Biochemist: The target is dynein light chain, with the sequence MADDNKSPPPTAREKLDAQIKSADMTDDMQQEAIEVAQEAMGKFSIEKDIAQHIKRTFDDRKGPTWHCIVGRNFGSYVTHETKHFIYFYLGHCAILLFKTQ

The starting minibinder is SEEDEEGAKFRIIVGENGDGVPAALTVYVDDDELSEEEIEEILEEAEEALEEMVRKAIEKGLPPPMFIAINEGNELFKRLRELPPEVYARVRQ

Modelled complex:
């Protein structure tokens, strides 16, 4: 029998799985935030650049003003618009994304 | 202090929205442990900045800021989490 295993590459999966820690945000937007963060982490290695990419993407798609913090060891006091806050881990990084007026 | 620019073990950054209103106050630290003296220094600076953030929140009729931290067991972050109620009570009087 011929080998039938010439399918697509076995794993070009996303680098990291998301773990949502807290959210006040629609499910669709939560998924979008995770996908944008995964993209940013694939493109940039510096946490500041990752955060900037996520913020700019959300500003462009959803309107200003979004704030994004990415890091391994931080704490933040934040204010946010209702339904516009997510805090999640992506690998060893924490990602905080929220909107203010 | 002379070490604030080089070899700094922490940074406190205030993020503002387009109107200049504080939207976030973030304390970044290095991965290593902080001395008690460093923790006290951070708490003092954070409290001063938080008072301003809280005054603006009260002025706009908003609830106090919430605190989010990556490392829930970290002593600094435990103490930072406890600041907002105390600051809010003090500023409100």
């Amino acid at each position: 029998m011929a080998d039938d295993n010439k399918s697509p590459p076995p794993t070009a999966r996303e680098k990291l799985d998301a773990q949502i820690k807290s959210a006040d945000m629609t499910d669709d937007m939560q998924q979008e935030a995770i996908e944008v963060a995964q993209e940013a982490m694939g493109k940039f290695s510096i946490e500041k650049d990752i955060a900037q990419h996520i913020k700019r993407t959300f500003d462009d798609r959803k309107g200003p003003t979004w704030h994004c913090i990415v890091g391994r060891n931080f704490g933040s006091y934040v204010t946010h618009e209702t339904k516009h806050f997510i805090y999640f881990y992506l690998g060893h990084c924490a990602i905080l994304l929220f909107k203010t007026q | 202090s002379e070490e604030d620019e080089e070899g700094a073990k922490f940074r406190i950054i205030v993020g503002e929205n387009g109107d200049g209103v504080p939207a976030a106050l973030t304390v970044y630290v290095d991965d290593d442990e902080l001395s008690e003296e460093e923790i006290e220094e951070i708490l003092e600076e954070a409290e001063e900045a938080l008072e301003e953030m809280v005054r603006k929140a009260i002025e706009k009729g908003l609830p106090p800021p919430m605190f989010i931290a990556i490392n829930e067991g970290n002593e600094l972050f435990k103490r930072l989490r406890e600041l907002p109620p105390e600051v809010y009570a003090r500023v409100r009087q």

Structural biologist: Every structure here, and every gain, loss or tie in binding, is a computational estimate rather than a measurement.

Biochemist: What does swapping the binder's Asn17 to Leu and Phe77 to Thr do to the interaction?

Structural biologist: It is predicted to loosen it greatly, leaving no reliable pose. Loop residue 17 only grazes the target, but helical Phe77 rests against target Asn73, Phe74 and Gly75. Threonine probably cannot cover that flat patch, though the swaps aren't separated.

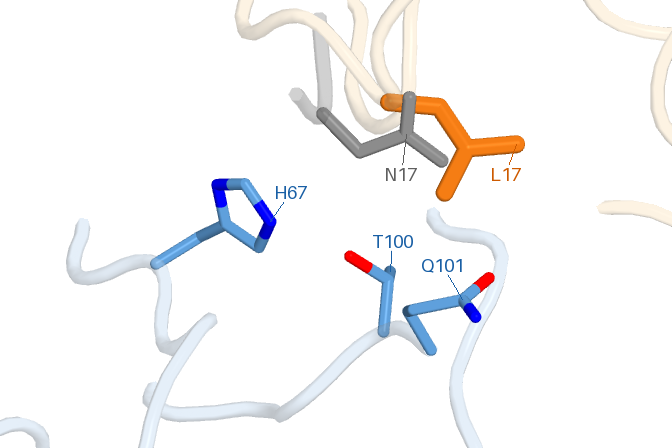
Asn17 to Leu near target His67, Thr100 and Gln101, with the old side chain gray, the new one orange and target residues blue. These views use one predicted model apiece and draw its polar contacts as dashes; the discussion ignores those that don't recur across predictions.

Biochemist: Is a candidate with Glu16 to Phe, Asp31 to Arg and Leu83 to Asp an improvement?

Structural biologist: No, it's a large predicted step backward, with no dependable placement. Loop residues 16 and 31 and helical Leu83 hardly reach the target, so the contacts don't explain it.

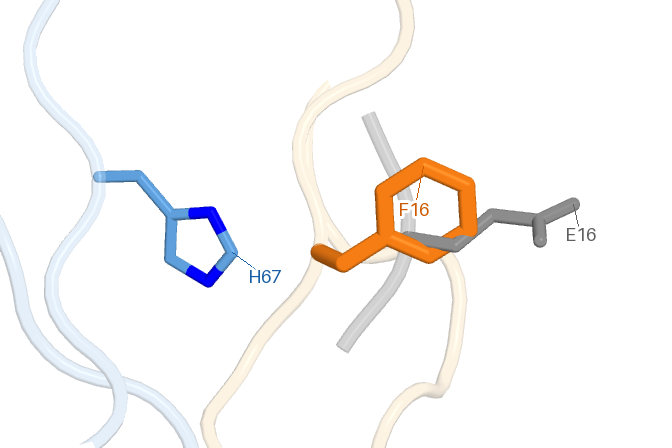
Glu16 to Phe near target His67, overlaid on the parent's pose.

Biochemist: Could Ala23 to Glu, Val27 to Phe and Met53 to Leu boost binding?

Structural biologist: No, they likely reduce it. In the binder's second strand, Phe27 adds contact with target Tyr77, but Glu23 loses the backbone hydrogen bond to target Thr79. Helical residue 53 also lets go of target Val78.

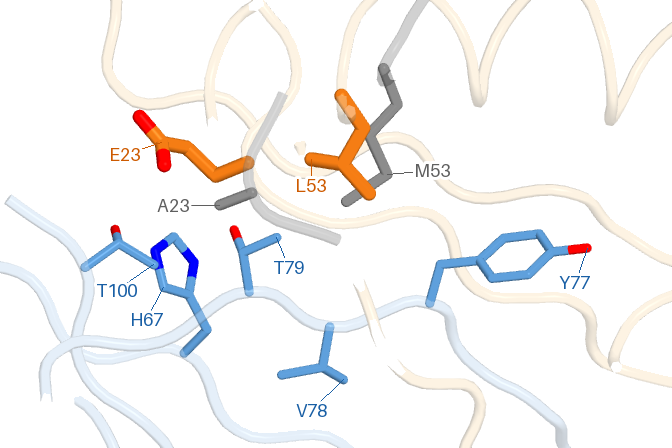
Ala23 to Glu and Met53 to Leu beside target His67, Tyr77, Val78 and Thr79.

Biochemist: How would Thr26 to Val and Phe67 to Val change the interaction?

Structural biologist: They would weaken it severely in the model, and no convincing complex forms. Valine lacks the hydroxyl that second-strand Thr26 offers target Ser76, and the ring that third-strand Phe67 lays across target Gly75, Ser76 and Tyr77. Either loss could matter.

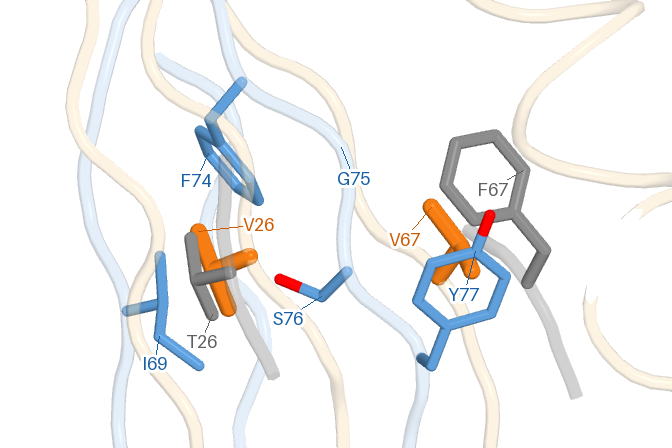
Thr26 to Val and Phe67 to Val near target Phe74 through Tyr77, overlaid on the parent's pose.

Biochemist: Do Leu25 to Gly and Asn71 to Lys enhance affinity, reduce it or leave it alone?

Structural biologist: They sharply reduce predicted affinity, and the pose becomes uncertain. Loop residue 71 is marginal, whereas Leu25 meets target Tyr77 through both backbone and side chain. Glycine removes that packing and may make the strand floppy.

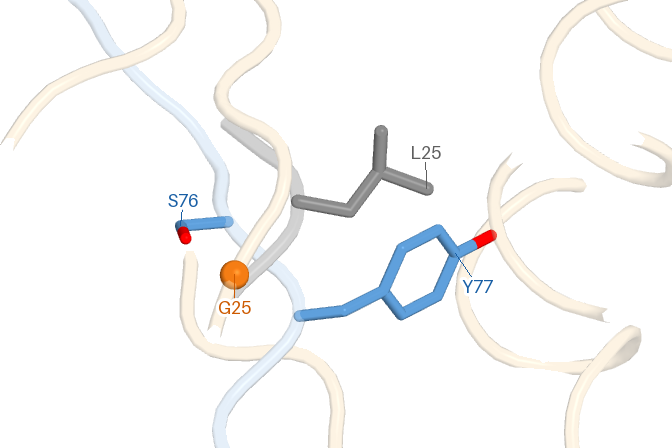
Leu25 to Gly beside target Ser76 and Tyr77.

Biochemist: What do Ala24 to Ser, Val27 to Ser and Tyr28 to Asn do?

Structural biologist: They loosen the modelled interaction drastically, with no trustworthy pose. In the parent sequence, Ala24 touches target Phe98, Val27 pairs with target Gly75, and Tyr28 covers target Ile69 and Phe74. Small polar residues probably suit this hydrophobic stretch poorly.

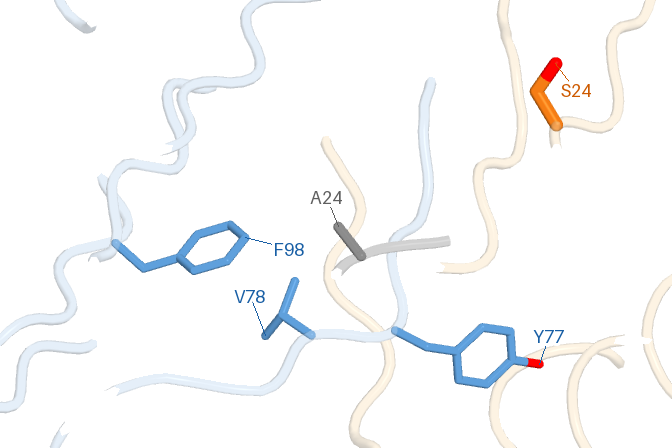
Ala24 to Ser near target Tyr77, Val78 and Phe98, overlaid on the parent's pose.

Biochemist: Do Ala23 to Glu and Phe67 to Tyr improve on the parent sequence?

Structural biologist: No, they're a predicted step backward. Tyr67 keeps phenylalanine's contacts. Glu23 holds its bond to target Thr79 this time but leaves target His67, and binder Leu80 stops packing against target Tyr77.

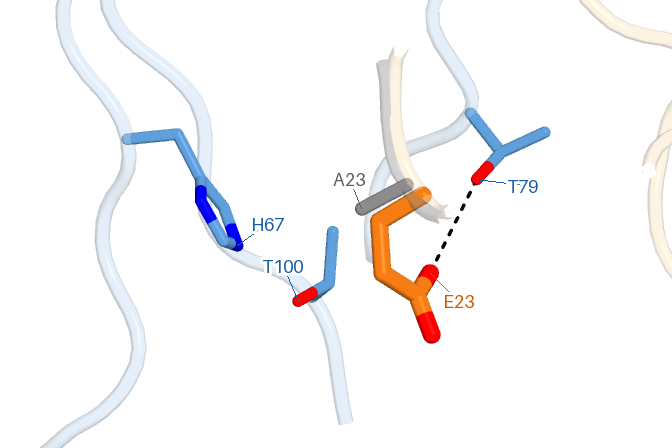
Ala23 to Glu beside target His67, Thr79 and Thr100.

Biochemist: Could Val29 to Glu, Leu50 to Met and Leu80 to Phe strengthen binding?

Structural biologist: No, binding is expected to fall. Loop residue 29 and helical residue 50 keep their partners, and helical Phe80 adds target Gly75. However, binder Leu25 loses its packing with target Tyr77, and binder Ala23 with target His67, perhaps offsetting the gains.

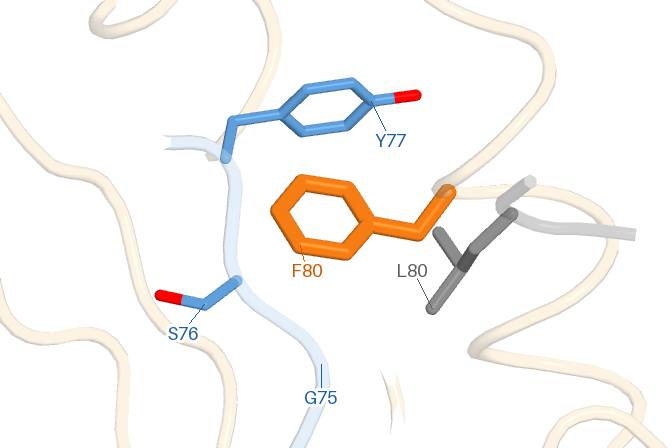
Leu80 to Phe beside target Gly75, Ser76 and Tyr77.

Biochemist: How would Ala23 to Glu with Met66 to Lys affect things?

Structural biologist: They would weaken the computed interaction. Both keep their backbone bonds, but Glu23 leaves target His67 and Thr100, while third-strand Lys66 gives up methionine's packing against target Val78 and Phe85. A charged tip probably fits poorly there.

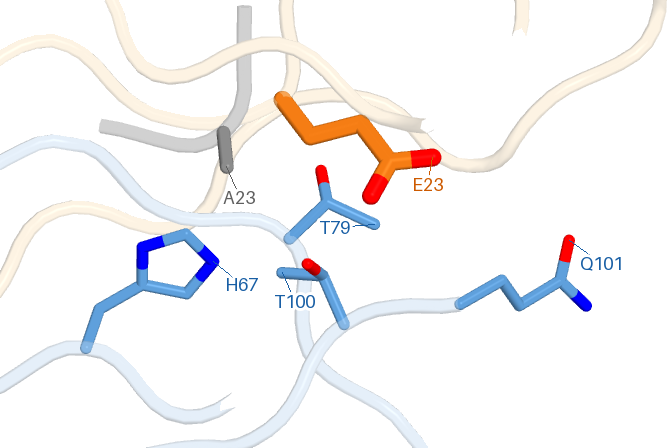
Ala23 to Glu near target His67, Thr79, Thr100 and Gln101.

Biochemist: How would you categorise Ile70 to Gln with Pro84 to Phe?

Structural biologist: Affinity-enhancing, by prediction, so this becomes the parent sequence. Loop residue 70 keeps most of its packing, and glutamine adds hydrogen bonds to the backbone of target Arg72, Asn73 and Phe74, which isoleucine's side chain cannot make. Helical residue 84 still meets target Tyr77, and either swap may contribute.

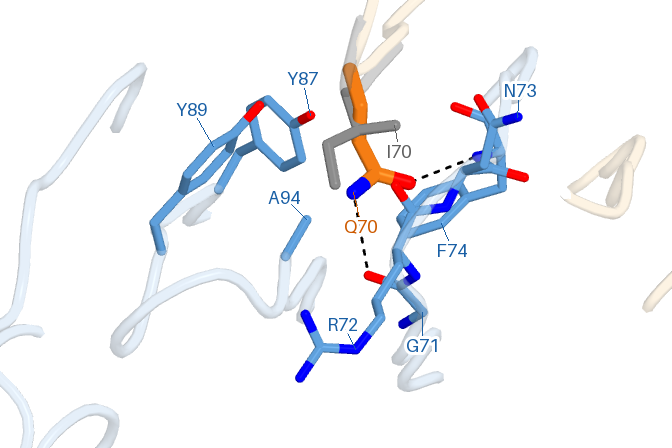
Ile70 to Gln beside target Arg72, Asn73, Phe74 and Ala94.

Biochemist: What do Ala69 to Phe and Phe84 to Asp do to the interaction?

Structural biologist: They are predicted to loosen it. Third-strand residue 69 only brushes the target either way. Asp84 gains a backbone-mediated hydrogen bond with target Tyr77, but a carboxylate may be a poorer neighbour for that ring.

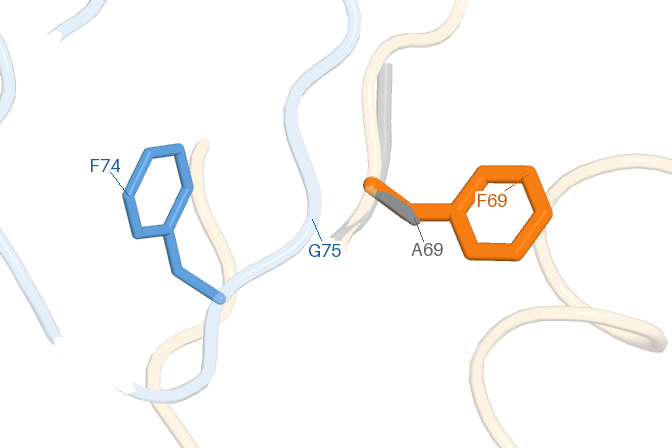
Ala69 to Phe near target Phe74 and Gly75.

Biochemist: Is Ala69 to Ser with Glu75 to Pro an improvement?

Structural biologist: Yes, a predicted improvement, and both carry forward. Ser69 remains peripheral, and helical residue 75 has no lasting target contact before or after. Binder Gln70 trades its backbone pairing with target Phe74 for a hydrogen bond to target Tyr87, so the benefit may be indirect.

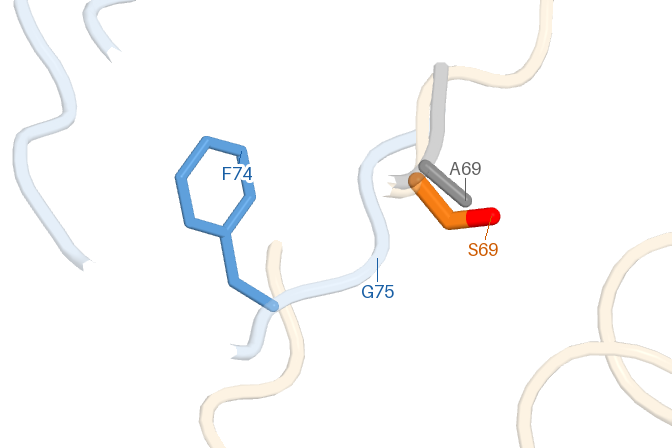
Ala69 to Ser near target Phe74 and Gly75.

Biochemist: Could Asp19 to Gln, Val27 to Leu and Tyr28 to Thr boost binding?

Structural biologist: No, it likely stays level, so the parent sequence stands. Loop residue 19 remains clear of the target, and Leu27 still pairs with target Gly75. Thr28 keeps target Phe74 but loses target Ile69, while binder Gly18 and Leu80 gain contacts that may compensate.

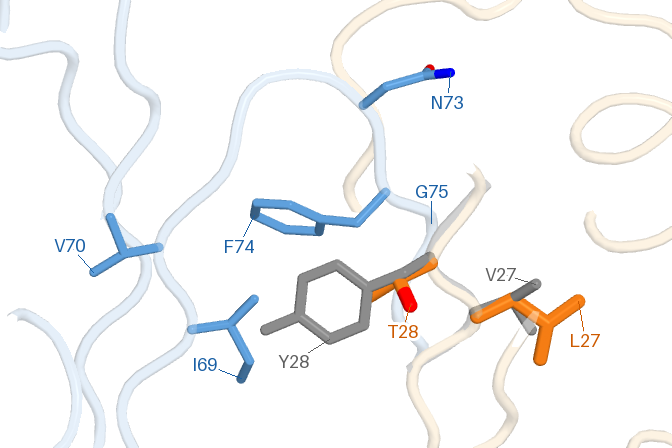
Tyr28 to Thr and Val27 to Leu near target Ile69, Phe74 and Gly75.

Biochemist: How would Val27 to Phe, Leu50 to Ala and Met66 to His change the interaction?

Structural biologist: They would strengthen it in the model, giving a new parent sequence. His66 gives up packing on target Val78, but keeps target Phe85 and hydrogen-bonds to target His80. Binder Pro63 also settles against target His80 and Thr82. Residues 27 and 50 keep their partners, and no swap can take sole credit.

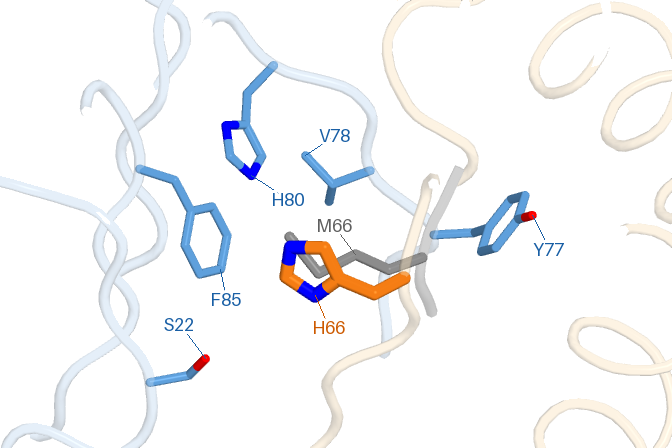
Met66 to His beside target Val78, His80 and Phe85.

Biochemist: Which category fits Lys60 to Val with Leu62 to Gln?

Structural biologist: Strongly affinity-reducing, as computed. Helical residue 60 newly reaches target Gln101, and loop residue 62, previously marginal, hydrogen-bonds to target Thr79. Yet binder Ile13, Leu25 and Met53 lose packing, suggesting a less favorable seating.

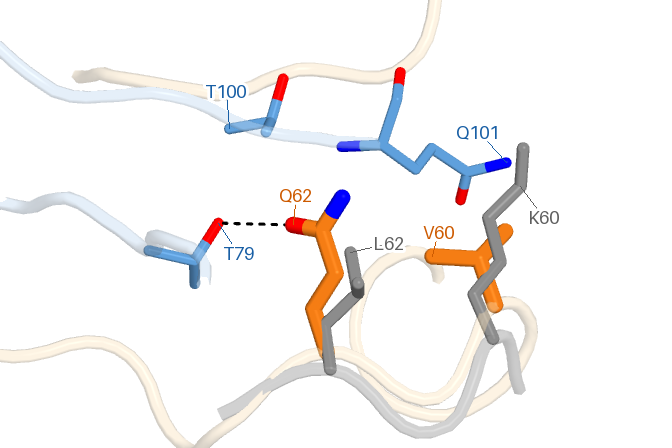
Leu62 to Gln and Lys60 to Val near target Thr79, Thr100 and Gln101, with the old binder overlaid on the new pose.

Biochemist: What do Lys60 to Thr, His66 to Tyr and Phe67 to Ser do?

Structural biologist: They greatly loosen the predicted interaction. Residue 60 stays clear of the target, but Tyr66 loses the hydrogen bond to target His80, and Ser67 no longer covers target Gly75 and Ser76. Binder Pro63 loses its contacts too.

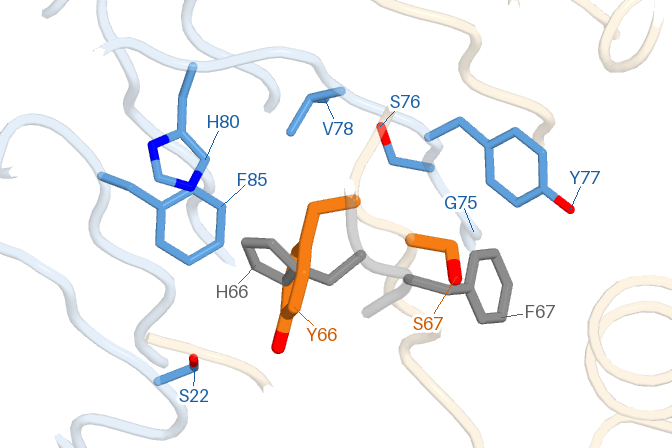
His66 to Tyr and Phe67 to Ser near target Gly75, Ser76, His80 and Phe85.

Biochemist: Do Ala23 to Gln, Leu25 to Thr and Lys60 to Gly improve matters?

Structural biologist: No, they're a major predicted setback. Gln23 adds packing with target Thr79 and Thr100, but Thr25 loses packing with target Tyr77 and a hydrogen bond to target Ser76. Gly60 has no steady contact, though glycine might destabilise its helix.

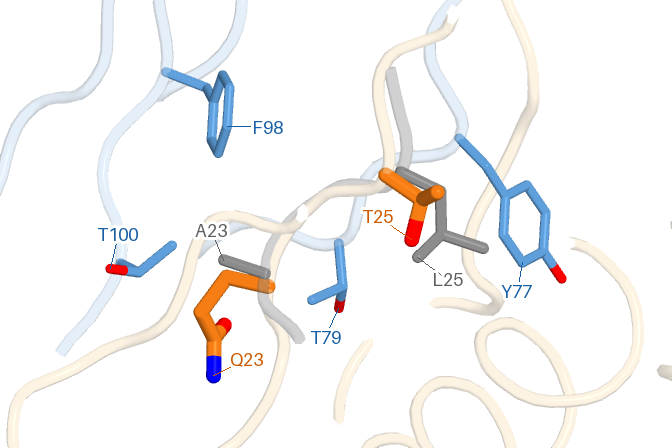
Ala23 to Gln and Leu25 to Thr near target Tyr77, Thr79 and Thr100.

Biochemist: Could Ile68 to Trp and Phe84 to Met boost binding?

Structural biologist: No, they likely reduce it a great deal. Met84 still meets target Tyr77. Third-strand Trp68 newly reaches target Ser22, Phe85 and Leu96, but binder His66 loses target Phe85, so the bulky ring may crowd its neighbour.

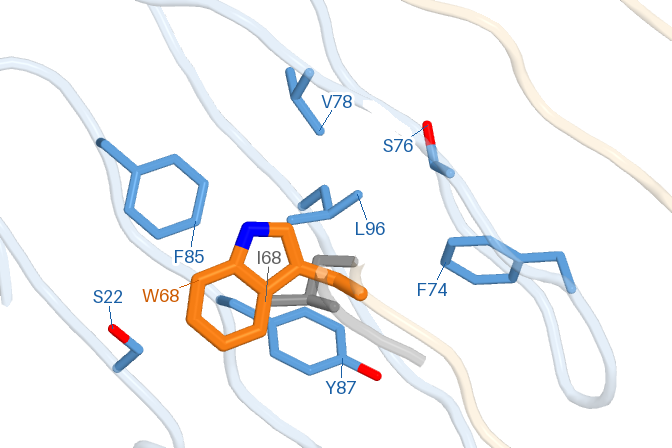
Ile68 to Trp among target Ser22, Phe85, Tyr87 and Leu96.

Biochemist: Which design comes out best overall?

Structural biologist: The one combining Val27 to Phe, Leu50 to Ala, Met66 to His, Ala69 to Ser, Ile70 to Gln, Glu75 to Pro and Pro84 to Phe. It is predicted to bind far better than the start, with a confidently modelled interface. Its sequence is SEEDEEGAKFRIIVGENGDGVPAALTFYVDDDELSEEEIEEILEEAEEAAEEMVRKAIEKGLPPPHFISQNEGNPLFKRLRELFPEVYARVRQ

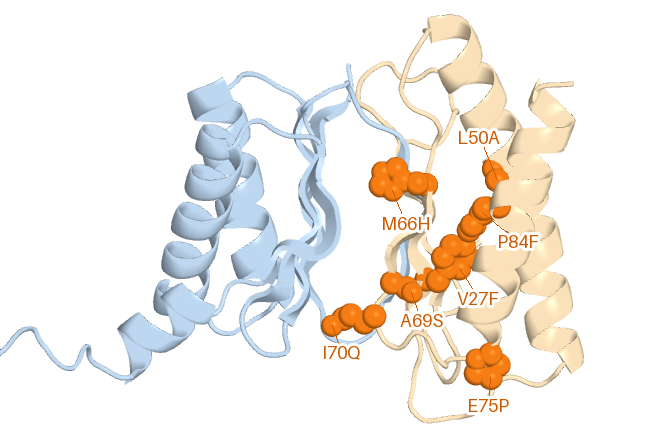
The final complex, with the target pale blue, the binder pale orange and side chains that differ from the start as orange spheres.

Biochemist: What does this target want from a binder?

Structural biologist: The predictions favor backbone pairing along target Asn73 through Thr79, from binder residues 23 to 29 and 66 to 70. They favor small residues at binder 23 and 24, a hydroxyl at 26 for target Ser76, and a hydrophobic residue at 27. Binder Leu25, Met53, Phe67 and Phe84 surround target Tyr77, while binder Phe77 covers target Phe74 and Gly75. At either end, binder His66 hydrogen-bonds to target His80, and binder Gln70 to the backbone around target Asn73, with the moderately sized Ile68 between them.

Since the swaps come in groups, individual roles remain inferences. Still, the predictions argue against long polar residues at binder 23, shrinking 25, 67 or 77, lysine at 66, tryptophan at 68 and replacing Lys60. Extra contacts alone don't guarantee better predicted binding, especially when existing ones are lost.